# Substitutions in a minibinder directed at an Amycolatopsis YbaB/EbfC protein

The starting design was a 92-residue minibinder that laid its β-strands against a strand and the neighbouring helices of its target, a YbaB/EbfC family nucleoid-associated protein from Amycolatopsis. All structures and binding effects described here were computed, and none was measured.

Target sequence: MTGYGERLAAIRASAADGGVTVVVDLHGALVDLRFERRALTRSPHELAELIRRLAAEAGTDALQQGQEVLGDLLPSGSAEQPEARSRHAEPDSLLPATWAT

Starting binder sequence: SPEEEALEALKRLREELIDFLRKRFPNARIRIRPASAIEASFSLVREDGRSFFIAIASLPSGGQAILVFNNGALSAAPFERPEDFKRYISQQ

Co-folded model of the target and the binder:
């Protein structure tokens, strides 16, 4: 049962700045947070905003990792490029666009 | 020592918040993270799937701030009083 769901659930991404390190999962949810003392020279509002920004940055990375996992699901080197040709081919909103070719 | 007092204060506050949350959301899953003299945290996953990460930071002024995140997004302005956190989280 080591399938794609388990690999997606294991995704972790991190970002760090100003003495704060955050780790998020694929959903962007915080799974870890570390402060160095220099982070605490900020007000609580500044600290919260810094954490929010880092979580967003880490979340982007996590999504890219998720795309890599899903790329392993699709055959490599074939039909993976129709997205570029069909990114505005949505006159038919019924198609399952994520897998469409 | 000041480090030990700070660690104790953070752990006491976290325990107070967790005790409250276990009574308010008895079926929620709580995961506790290791604490330090400057921060303590835990996560809460409610029965309906809503997920929160709660961080407590020591302030240079000598108090603590409680930060609440829902899936990485800041859920509310930071709280400095436990009662304000308890009121807020109970309404989520």
């Amino acid at each position: 049962m080591t399938g794609y769901g388990e690999r997606l659930a294991a995704i972790r991404a991190s970002a760090a700045d100003g003495g704060v390190t955050v780790v998020v999962d694929l959903h962007g949810a915080l799974v870890d947070l570390r402060f160095e003392r220099r982070a605490l020279t900020r007000s609580p509002h500044e600290l919260a905003e810094l954490i929010r920004r880092l979580a967003a940055e880490a979340g982007t990375d996590a999504l890219q990792q998720g795309q890599e996992v899903l790329g392993d699901l699709l055959p490599s080197g074939s039909a993976e490029q129709p997205e570029a040709r069909s990114r505005h081919a949505e006159p038919d909103s019924l198609l399952p666009a994520t897998w469409a070719t | 020592s000041p480090e030990e007092e700070a660690l104790e204060a953070l752990k006491r506050l976290r325990e107070e918040l967790i005790d409250f949350l276990r009574k308010r959301f008895p079926n929620a899953r709580i995961r506790i993270r290791p604490a330090s003299a400057i921060e303590a945290s835990f996560s809460l996953v409610r029965e309906d799937g809503r997920s929160f990460f709660i961080a407590i930071a020591s302030l240079p002024s000598g108090g603590q701030a409680i930060l609440v995140f829902n899936n990485g997004a800041l859920s509310a302005a930071p709280f400095e009083r436990p009662e304000d956190f308890k009121r807020y989280i109970s309404q989520q």

The interface was mostly hydrophobic. Binder Phe53 lay along target Leu30 to Leu33, while binder Ile38, Glu39 and Ala57 gathered around target Phe35. Binder Leu59, Ala65, Leu67, Phe69, Leu74 and Pro78 covered the target helix from Pro44 to Ile51. Salt bridges joined binder Glu3 to target Arg37 and binder Arg33 to target Asp32.

Each candidate was made by substituting binder residues in the baseline, the best design up to that point, and was compared with it.

## 1. Candidate p.Glu39Asn + p.Ala65Val

Predicted affinity for the target after p.Glu39Asn + p.Ala65Val was reduced. On the binder's second strand, Asn39 kept the packing on target Phe35, reached Arg34 and hydrogen-bonded to the backbone of Leu33 and Phe35. On the fourth strand, however, Val65 lost alanine's contact with target Pro44, and binder Leu67 and Pro78 separated from target Leu47 and His45. Looser packing on the helix may have outweighed the new bonds. The starting design remained the baseline.

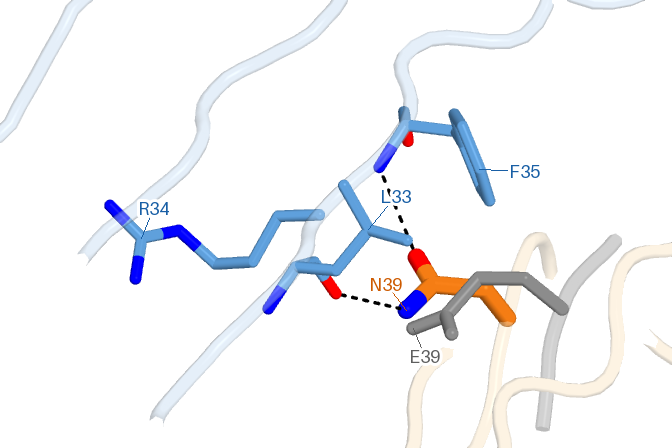
The p.Glu39Asn substitution beside target Leu33, Arg34 and Phe35, with the old side chain in gray, the new one in orange and target residues in blue. Only one of the repeated predictions is pictured each time, with dashes for its possible hydrogen bonds; the discussion ignores those that don't recur across predictions.

## 2. Candidate p.Arg33Asn + p.Glu39Gln

The computed effect of p.Arg33Asn + p.Glu39Gln on binding, judged against the baseline, was a reduction. Gln39 made the same backbone hydrogen bonds that Asn39 had. On the binder's first strand, the short, neutral Asn33 only grazed target Val31 and Asp32. This removed an unfavourable approach to target Arg34, but also the salt bridge to Asp32. That loss may have contributed, as may the renewed loss of contact with target Leu47 and His45. Neither substitution was kept.

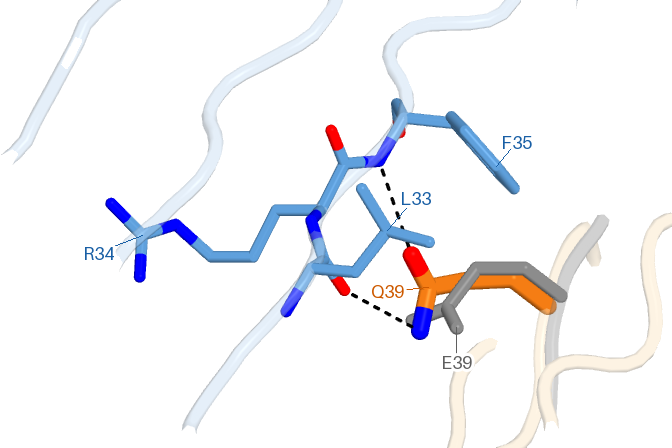
The p.Glu39Gln substitution beside target Leu33, Arg34 and Phe35.

## 3. Candidate p.Pro34Ala

For p.Pro34Ala, essentially no change in binding was predicted. The proline sat in a binder loop without a lasting target contact, and alanine merely brushed target Leu33 and Arg34. Binder Glu39 gained packing on target Arg34 and a hydrogen bond to the backbone of Phe35, with no evident benefit. The baseline was unchanged.

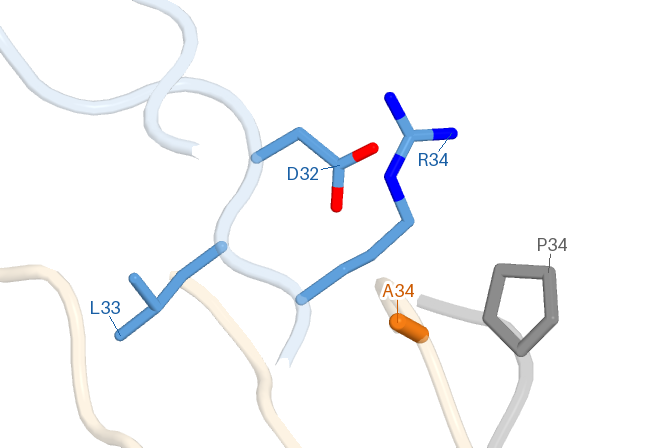
The p.Pro34Ala substitution near target Asp32, Leu33 and Arg34, with the old binder laid onto the new pose.

## 4. Candidate p.Glu3Trp + p.Phe53Leu

The pair p.Glu3Trp + p.Phe53Leu was expected to weaken the complex greatly. No reliable binding arrangement emerged, so the new contacts could not be described. Tryptophan in the binder's first helix could not replace the charge that paired with target Arg37, and leucine on the third strand offered less surface than the ring that had spanned target Leu30 to Leu33. Either could have been responsible, and both were discarded.

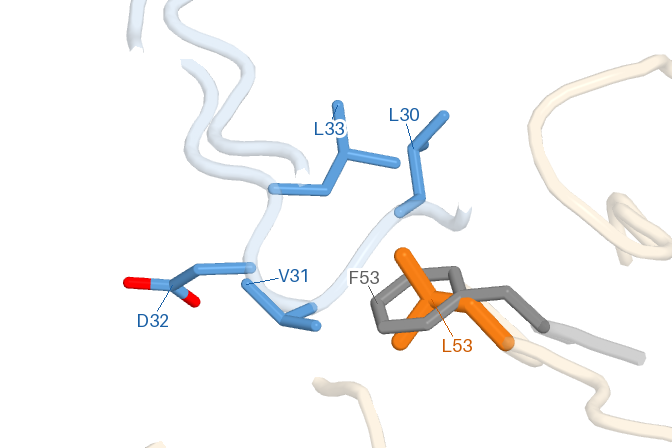
The p.Phe53Leu substitution with target Leu30, Val31, Asp32 and Leu33.

## 5. Candidate p.Leu67Ala + p.Leu74Ile

Carrying p.Leu67Ala + p.Leu74Ile, the binder was predicted to bind far more weakly than the baseline. Its position on the target was again uncertain. Binder Leu67, on the fourth strand, had rested on target Leu47, and Leu74, on the fifth, on target Ala48. Truncation to alanine plausibly left a gap against the helix, although the altered branching at position 74 could also have mattered. The pair was dropped.

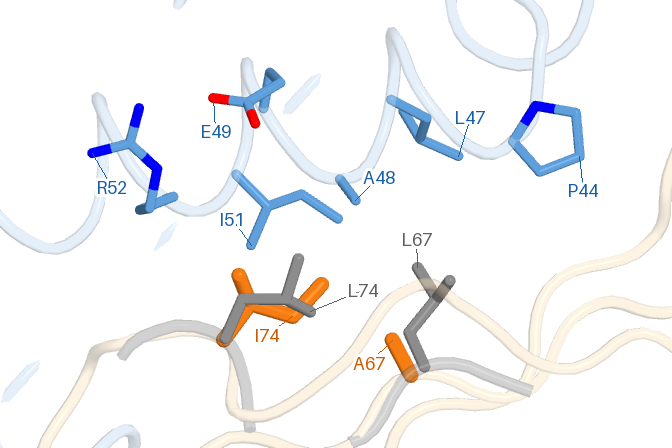
The p.Leu67Ala and p.Leu74Ile substitutions with target Pro44, Leu47, Ala48, Glu49, Ile51 and Arg52.

## 6. Candidate p.Leu59Phe + p.Leu67Phe

In the model, p.Leu59Phe + p.Leu67Phe appeared beneficial to binding. On the binder's third strand, Leu59 had reached only target Pro44, whereas Phe59 also covered Leu40 and Leu47. Phe67 extended its position's reach from target Leu47 to Ala48 and Ile51. Binder Leu74 and Pro78 gained contacts with target Arg52 and Ala48, respectively. The broad rings probably buried this nonpolar surface more completely, though their separate shares were unknown. This candidate became the baseline.

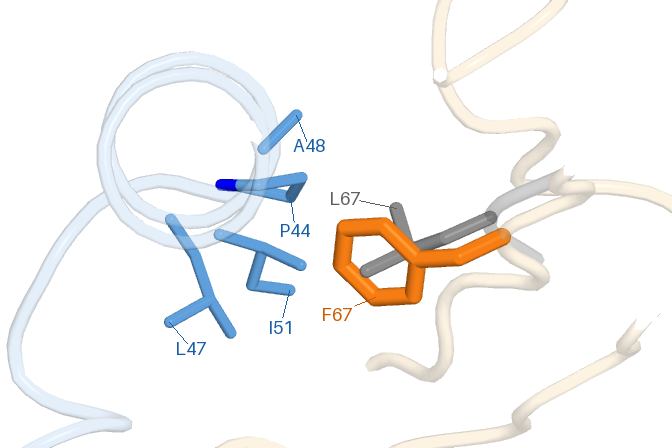
The p.Leu67Phe substitution against target Pro44, Leu47, Ala48 and Ile51.

## 7. Candidate p.Glu39Arg + p.Pro60Gly

Modelled affinity after p.Glu39Arg + p.Pro60Gly was reduced. In the baseline, binder Glu39 now touched target Arg34 and Phe35 and bonded to the Phe35 backbone. Arg39 stayed on Phe35, left Arg34 and bonded to the Leu33 backbone instead. In a binder loop, Gly60 exchanged proline's packing on target Leu40 for a hydrogen bond between backbones. Binder Arg33 and Phe53 also lost packing around target Asp32. A more flexible loop with less nonpolar surface may have been costly, and the pair was not retained.

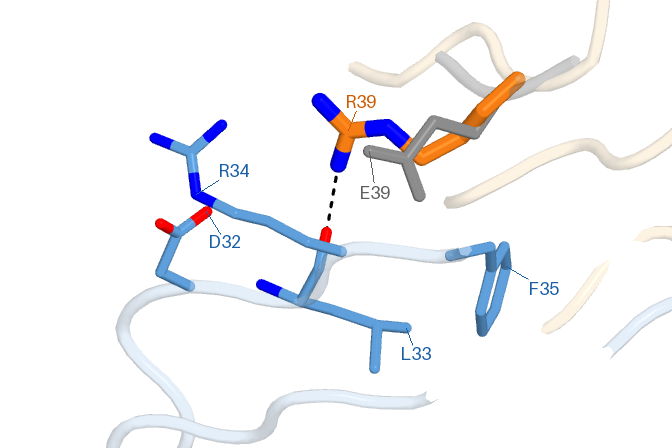
The p.Glu39Arg substitution beside target Asp32, Leu33, Arg34 and Phe35.

## 8. Candidate p.Phe59Arg + p.Phe69Ser

Relative to the baseline, the computed effect of p.Phe59Arg + p.Phe69Ser was a large reduction in binding. Binder Arg59 touched target Pro44 but no longer Leu40 or Leu47. On the fourth strand, Ser69 kept only target Leu30 from a patch that had included Leu33 and Ile51. Charged and small polar side chains were probably poor replacements for rings on these hydrophobic surfaces, despite some new packing nearby. Both phenylalanines stayed.

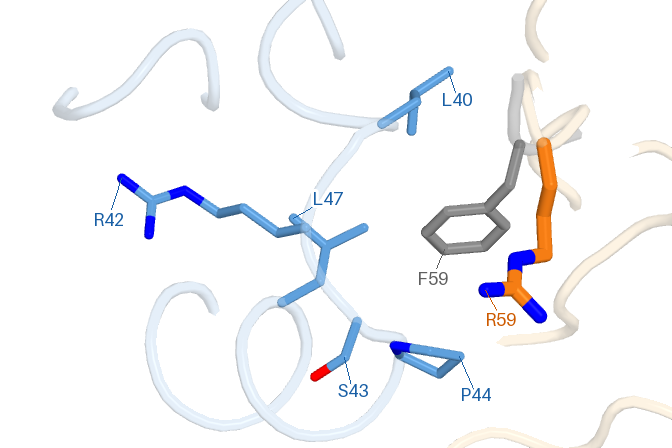
The p.Phe59Arg substitution with target Leu40, Arg42, Ser43, Pro44 and Leu47.

## 9. Candidate p.Phe59Tyr + p.Phe67His

The predicted change in binding for p.Phe59Tyr + p.Phe67His was negligible. Binder Tyr59 held target Leu40 and Pro44, lost Leu47 and added a hydrogen bond to the Arg42 backbone. His67 held target Leu47 and Ala48 but lost Ile51, and binder Pro60 left target Leu40. Retaining flat rings may have preserved enough packing for the new bond to offset these losses. The baseline stood.

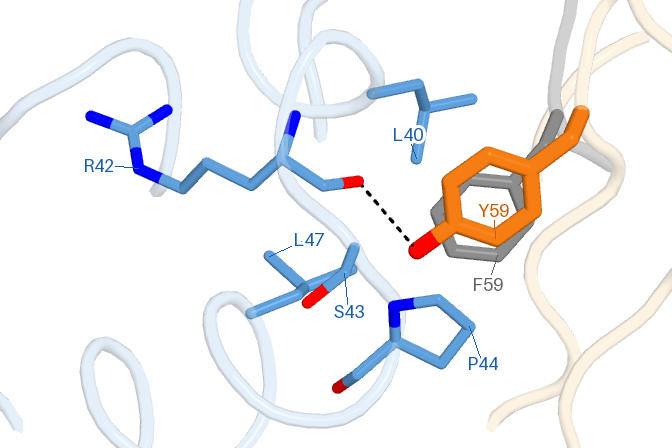
The p.Phe59Tyr substitution with target Leu40, Arg42, Ser43, Pro44 and Leu47.

## 10. Candidate p.Glu39Arg + p.Pro60Ile

The combination p.Glu39Arg + p.Pro60Ile was expected to leave the complex about as stable as before. Binder Arg39 behaved as in candidate 7. Ile60 made the same backbone bond to target Leu40 as glycine had, but also packed on Leu40 and Thr41. Because the two candidates differed only at position 60, isoleucine was the more favourable residue there in this background, probably through that packing. With no gain over the baseline, it was not adopted.

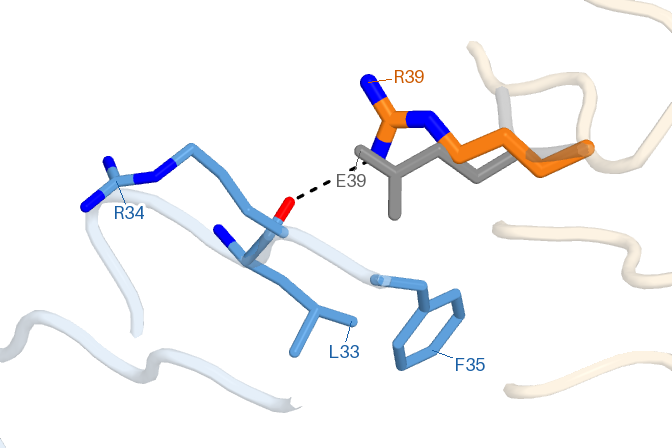
The p.Glu39Arg substitution beside target Leu33, Arg34 and Phe35.

## 11. Candidate p.Glu39Gln + p.Val45Ala

With p.Glu39Gln + p.Val45Ala, the design was predicted to be a stronger binder than the baseline. Binder Gln39 left target Arg34 but stayed on Phe35 and bonded to the backbone of both Leu33 and Phe35, as suits an amide that can donate and accept hydrogen bonds. Binder position 45, on the same strand, had no persistent target contact before or after. The backbone of binder Ser75 and Ala76 gained hydrogen bonds to target Arg52.

Gln39 had also been present in candidate 2, where predicted binding fell, so the gain could not be assigned to it alone. Both substitutions entered the baseline.

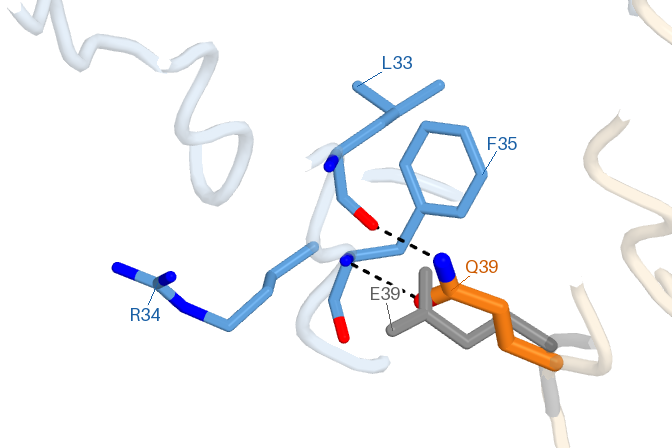
The p.Glu39Gln substitution beside target Leu33, Arg34 and Phe35.

## 12. Candidate p.Phe59Ile + p.Glu80Lys

The pair p.Phe59Ile + p.Glu80Lys appeared detrimental to predicted binding. Binder Ile59 only skimmed target Pro44, where the ring had covered Leu40, Pro44 and Leu47. The charge reversal at binder loop position 80 removed just a marginal contact with Pro44. The lost ring was the likelier cause, suggesting that position 59 needed reach as well as hydrophobicity. The pair was set aside.

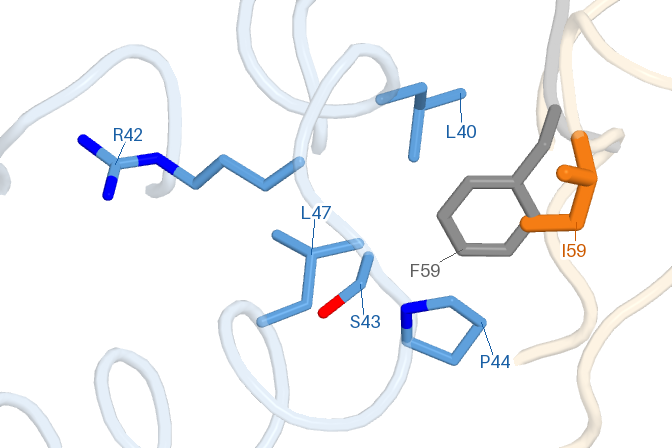
The p.Phe59Ile substitution with target Leu40, Arg42, Ser43, Pro44 and Leu47.

## 13. Candidate p.Ser58Arg

Predicted affinity after p.Ser58Arg was about the same. Both residues at this position on the binder's third strand had only glancing contact with target Leu40. Neighbouring side chains in a strand alternate faces, so the arginine probably pointed away from the surface engaged by binder Ala57 and Phe59. Serine was kept.

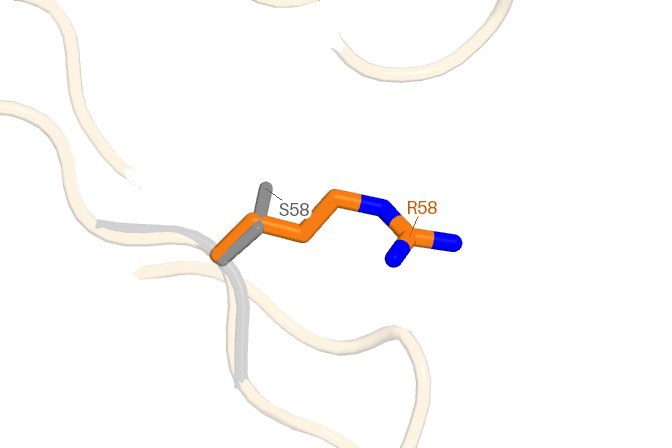
The p.Ser58Arg substitution, with no target residue close enough to be drawn.

## 14. Candidate p.Ile38Gly + p.Glu47Asp

Against the baseline, the modelled effect of p.Ile38Gly + p.Glu47Asp was weaker binding. From a binder loop, Ile38 had packed on target Glu36, Arg37 and Leu40, whereas glycine scarcely reached Leu40. The salt bridge from binder Glu3 to target Arg37 and the backbone bonds to target Arg52 also disappeared. Binder loop position 47 had no stable target contact in either form, making the missing isoleucine the more plausible cause. Neither change was carried forward.

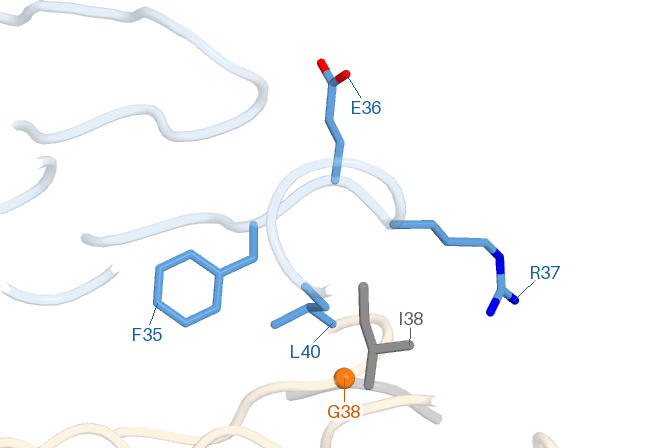
The p.Ile38Gly substitution with target Phe35, Glu36, Arg37 and Leu40.

## 15. Candidate p.Phe67Pro

For p.Phe67Pro, the predicted change in binding was a large decrease. Binder Phe67 had by now contacted target Phe35, Leu47, Ala48 and Ile51, while proline touched only Leu33 and Ile51. Binder Ala65 lost target Pro44, and the bonds to target Arg52 were lost too. Besides removing the ring, proline may have distorted the strand, since it lacks a backbone amide hydrogen. Phe67 was retained.

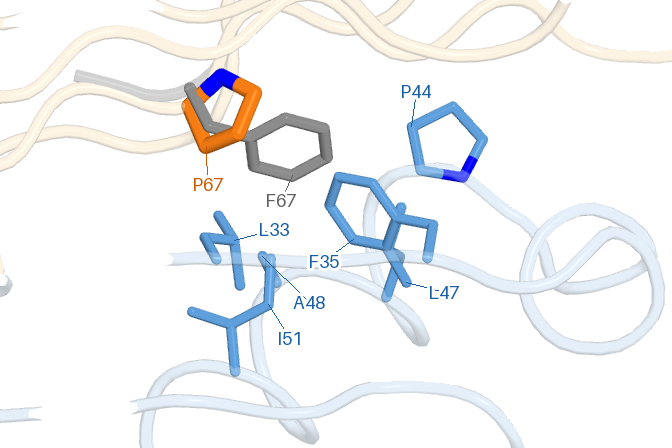
The p.Phe67Pro substitution with target Leu33, Phe35, Pro44, Leu47, Ala48 and Ile51.

## 16. Candidate p.Glu3Asp + p.Phe67Leu

The substitutions p.Glu3Asp + p.Phe67Leu were expected to weaken the complex. Binder Asp3 preserved the salt bridge to target Arg37. Leu67, the original residue, faced the same target residues as the ring but touched them only lightly, and the bonds to target Arg52 again disappeared. This pointed to the poorer fit of leucine, though the shorter acid was not tested alone. The baseline was kept.

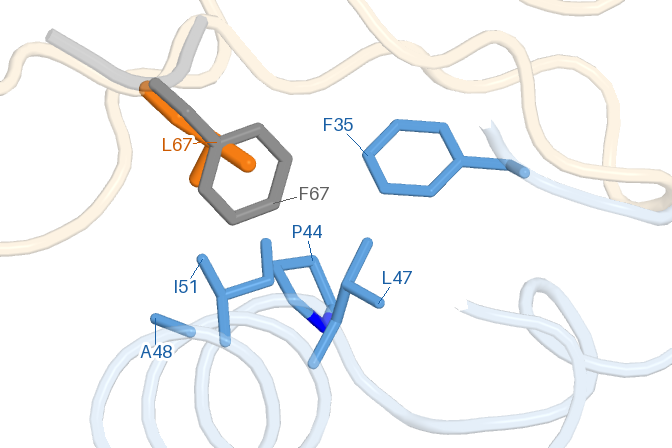
The p.Phe67Leu substitution with target Phe35, Pro44, Leu47, Ala48 and Ile51.

## 17. Candidate p.Ile38Val + p.Ala57Met

Carrying p.Ile38Val + p.Ala57Met, the binder was predicted to differ little from the baseline. Unlike glycine, Val38 preserved the packing on target Glu36, Arg37 and Leu40, and it added Phe35. On the binder's third strand, Met57 reached beyond target Phe35 to Leu40 and Leu47. Binder Gly72 gained a backbone bond to target Leu30, while Phe53 lost target Val31. The contacts did not explain why the extra packing brought no benefit. The pair was not adopted.

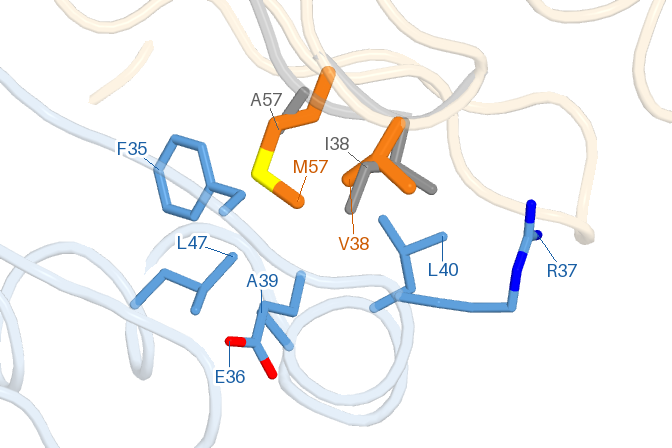
The p.Ile38Val and p.Ala57Met substitutions with target Phe35, Glu36, Arg37, Ala39, Leu40 and Leu47, the old binder laid onto the new pose.

## 18. Candidate p.Pro78Tyr

The substitution p.Pro78Tyr appeared beneficial to computed binding. On the binder's fifth strand, proline had packed on target Pro44 and Ala48, whereas tyrosine packed on Pro44 and His45. Binder Ala57 gained target Leu40 and Phe67 gained Pro44. Binder Phe69 exchanged target Leu33 and Ile51 for Ala55, and binder Leu74 left target Ala48. This gain belonged to a single substitution and may have come from the ring covering the start of the helix, or from the resettling around it. The candidate became the baseline.

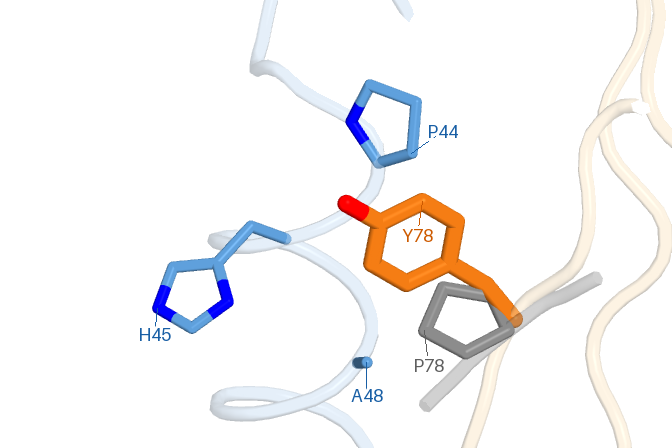
The p.Pro78Tyr substitution against target Pro44, His45 and Ala48.

## The final design and what the target favoured

Candidate 18 was the best design overall, carrying p.Glu39Gln + p.Val45Ala + p.Leu59Phe + p.Leu67Phe + p.Pro78Tyr. Its interface was modelled with confidence, and its predicted binding was far stronger than that of the starting design.

Final binder sequence: SPEEEALEALKRLREELIDFLRKRFPNARIRIRPASAIQASFSLAREDGRSFFIAIASFPSGGQAIFVFNNGALSAAYFERPEDFKRYISQQ

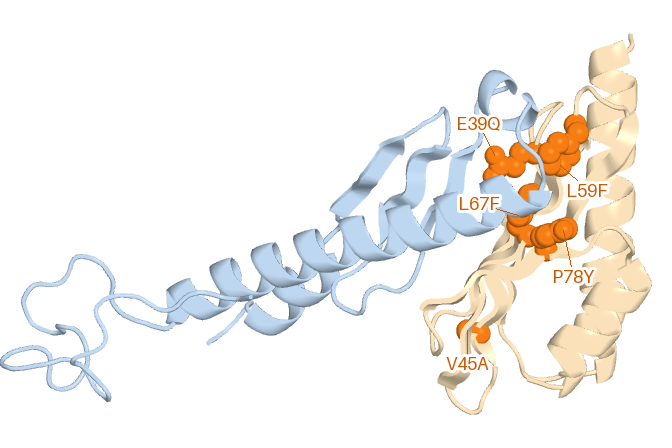
The final complex, with the target in pale blue, the binder in pale orange and the side chains that differ from the start as orange spheres.

The predictions chiefly favoured aromatic rings over the target's hydrophobic surface: binder Phe59 on target Leu40, Pro44 and Leu47, binder Phe67 between target Phe35 and the helix, and binder Tyr78 on target Pro44 and His45. Tyrosine and histidine were tolerated together at binder positions 59 and 67. Binder Phe53 and Phe69, both against target Leu30, also seemed worth keeping, although each was replaced only alongside another substitution.

Along the target strand and the residues just beyond it, the predictions favoured a branched nonpolar residue at binder position 38 and were consistent with a backbone-bonding glutamine at 39. They also suggested preserving an acid at binder position 3 for target Arg37 and arginine at 33 for target Asp32.

The predictions disfavoured proline at binder position 67, as well as candidates that replaced interface rings with smaller or charged side chains or put glycine at 38 or 60. Added hydrogen bonds did not reliably raise predicted affinity, particularly when hydrophobic packing was lost with them.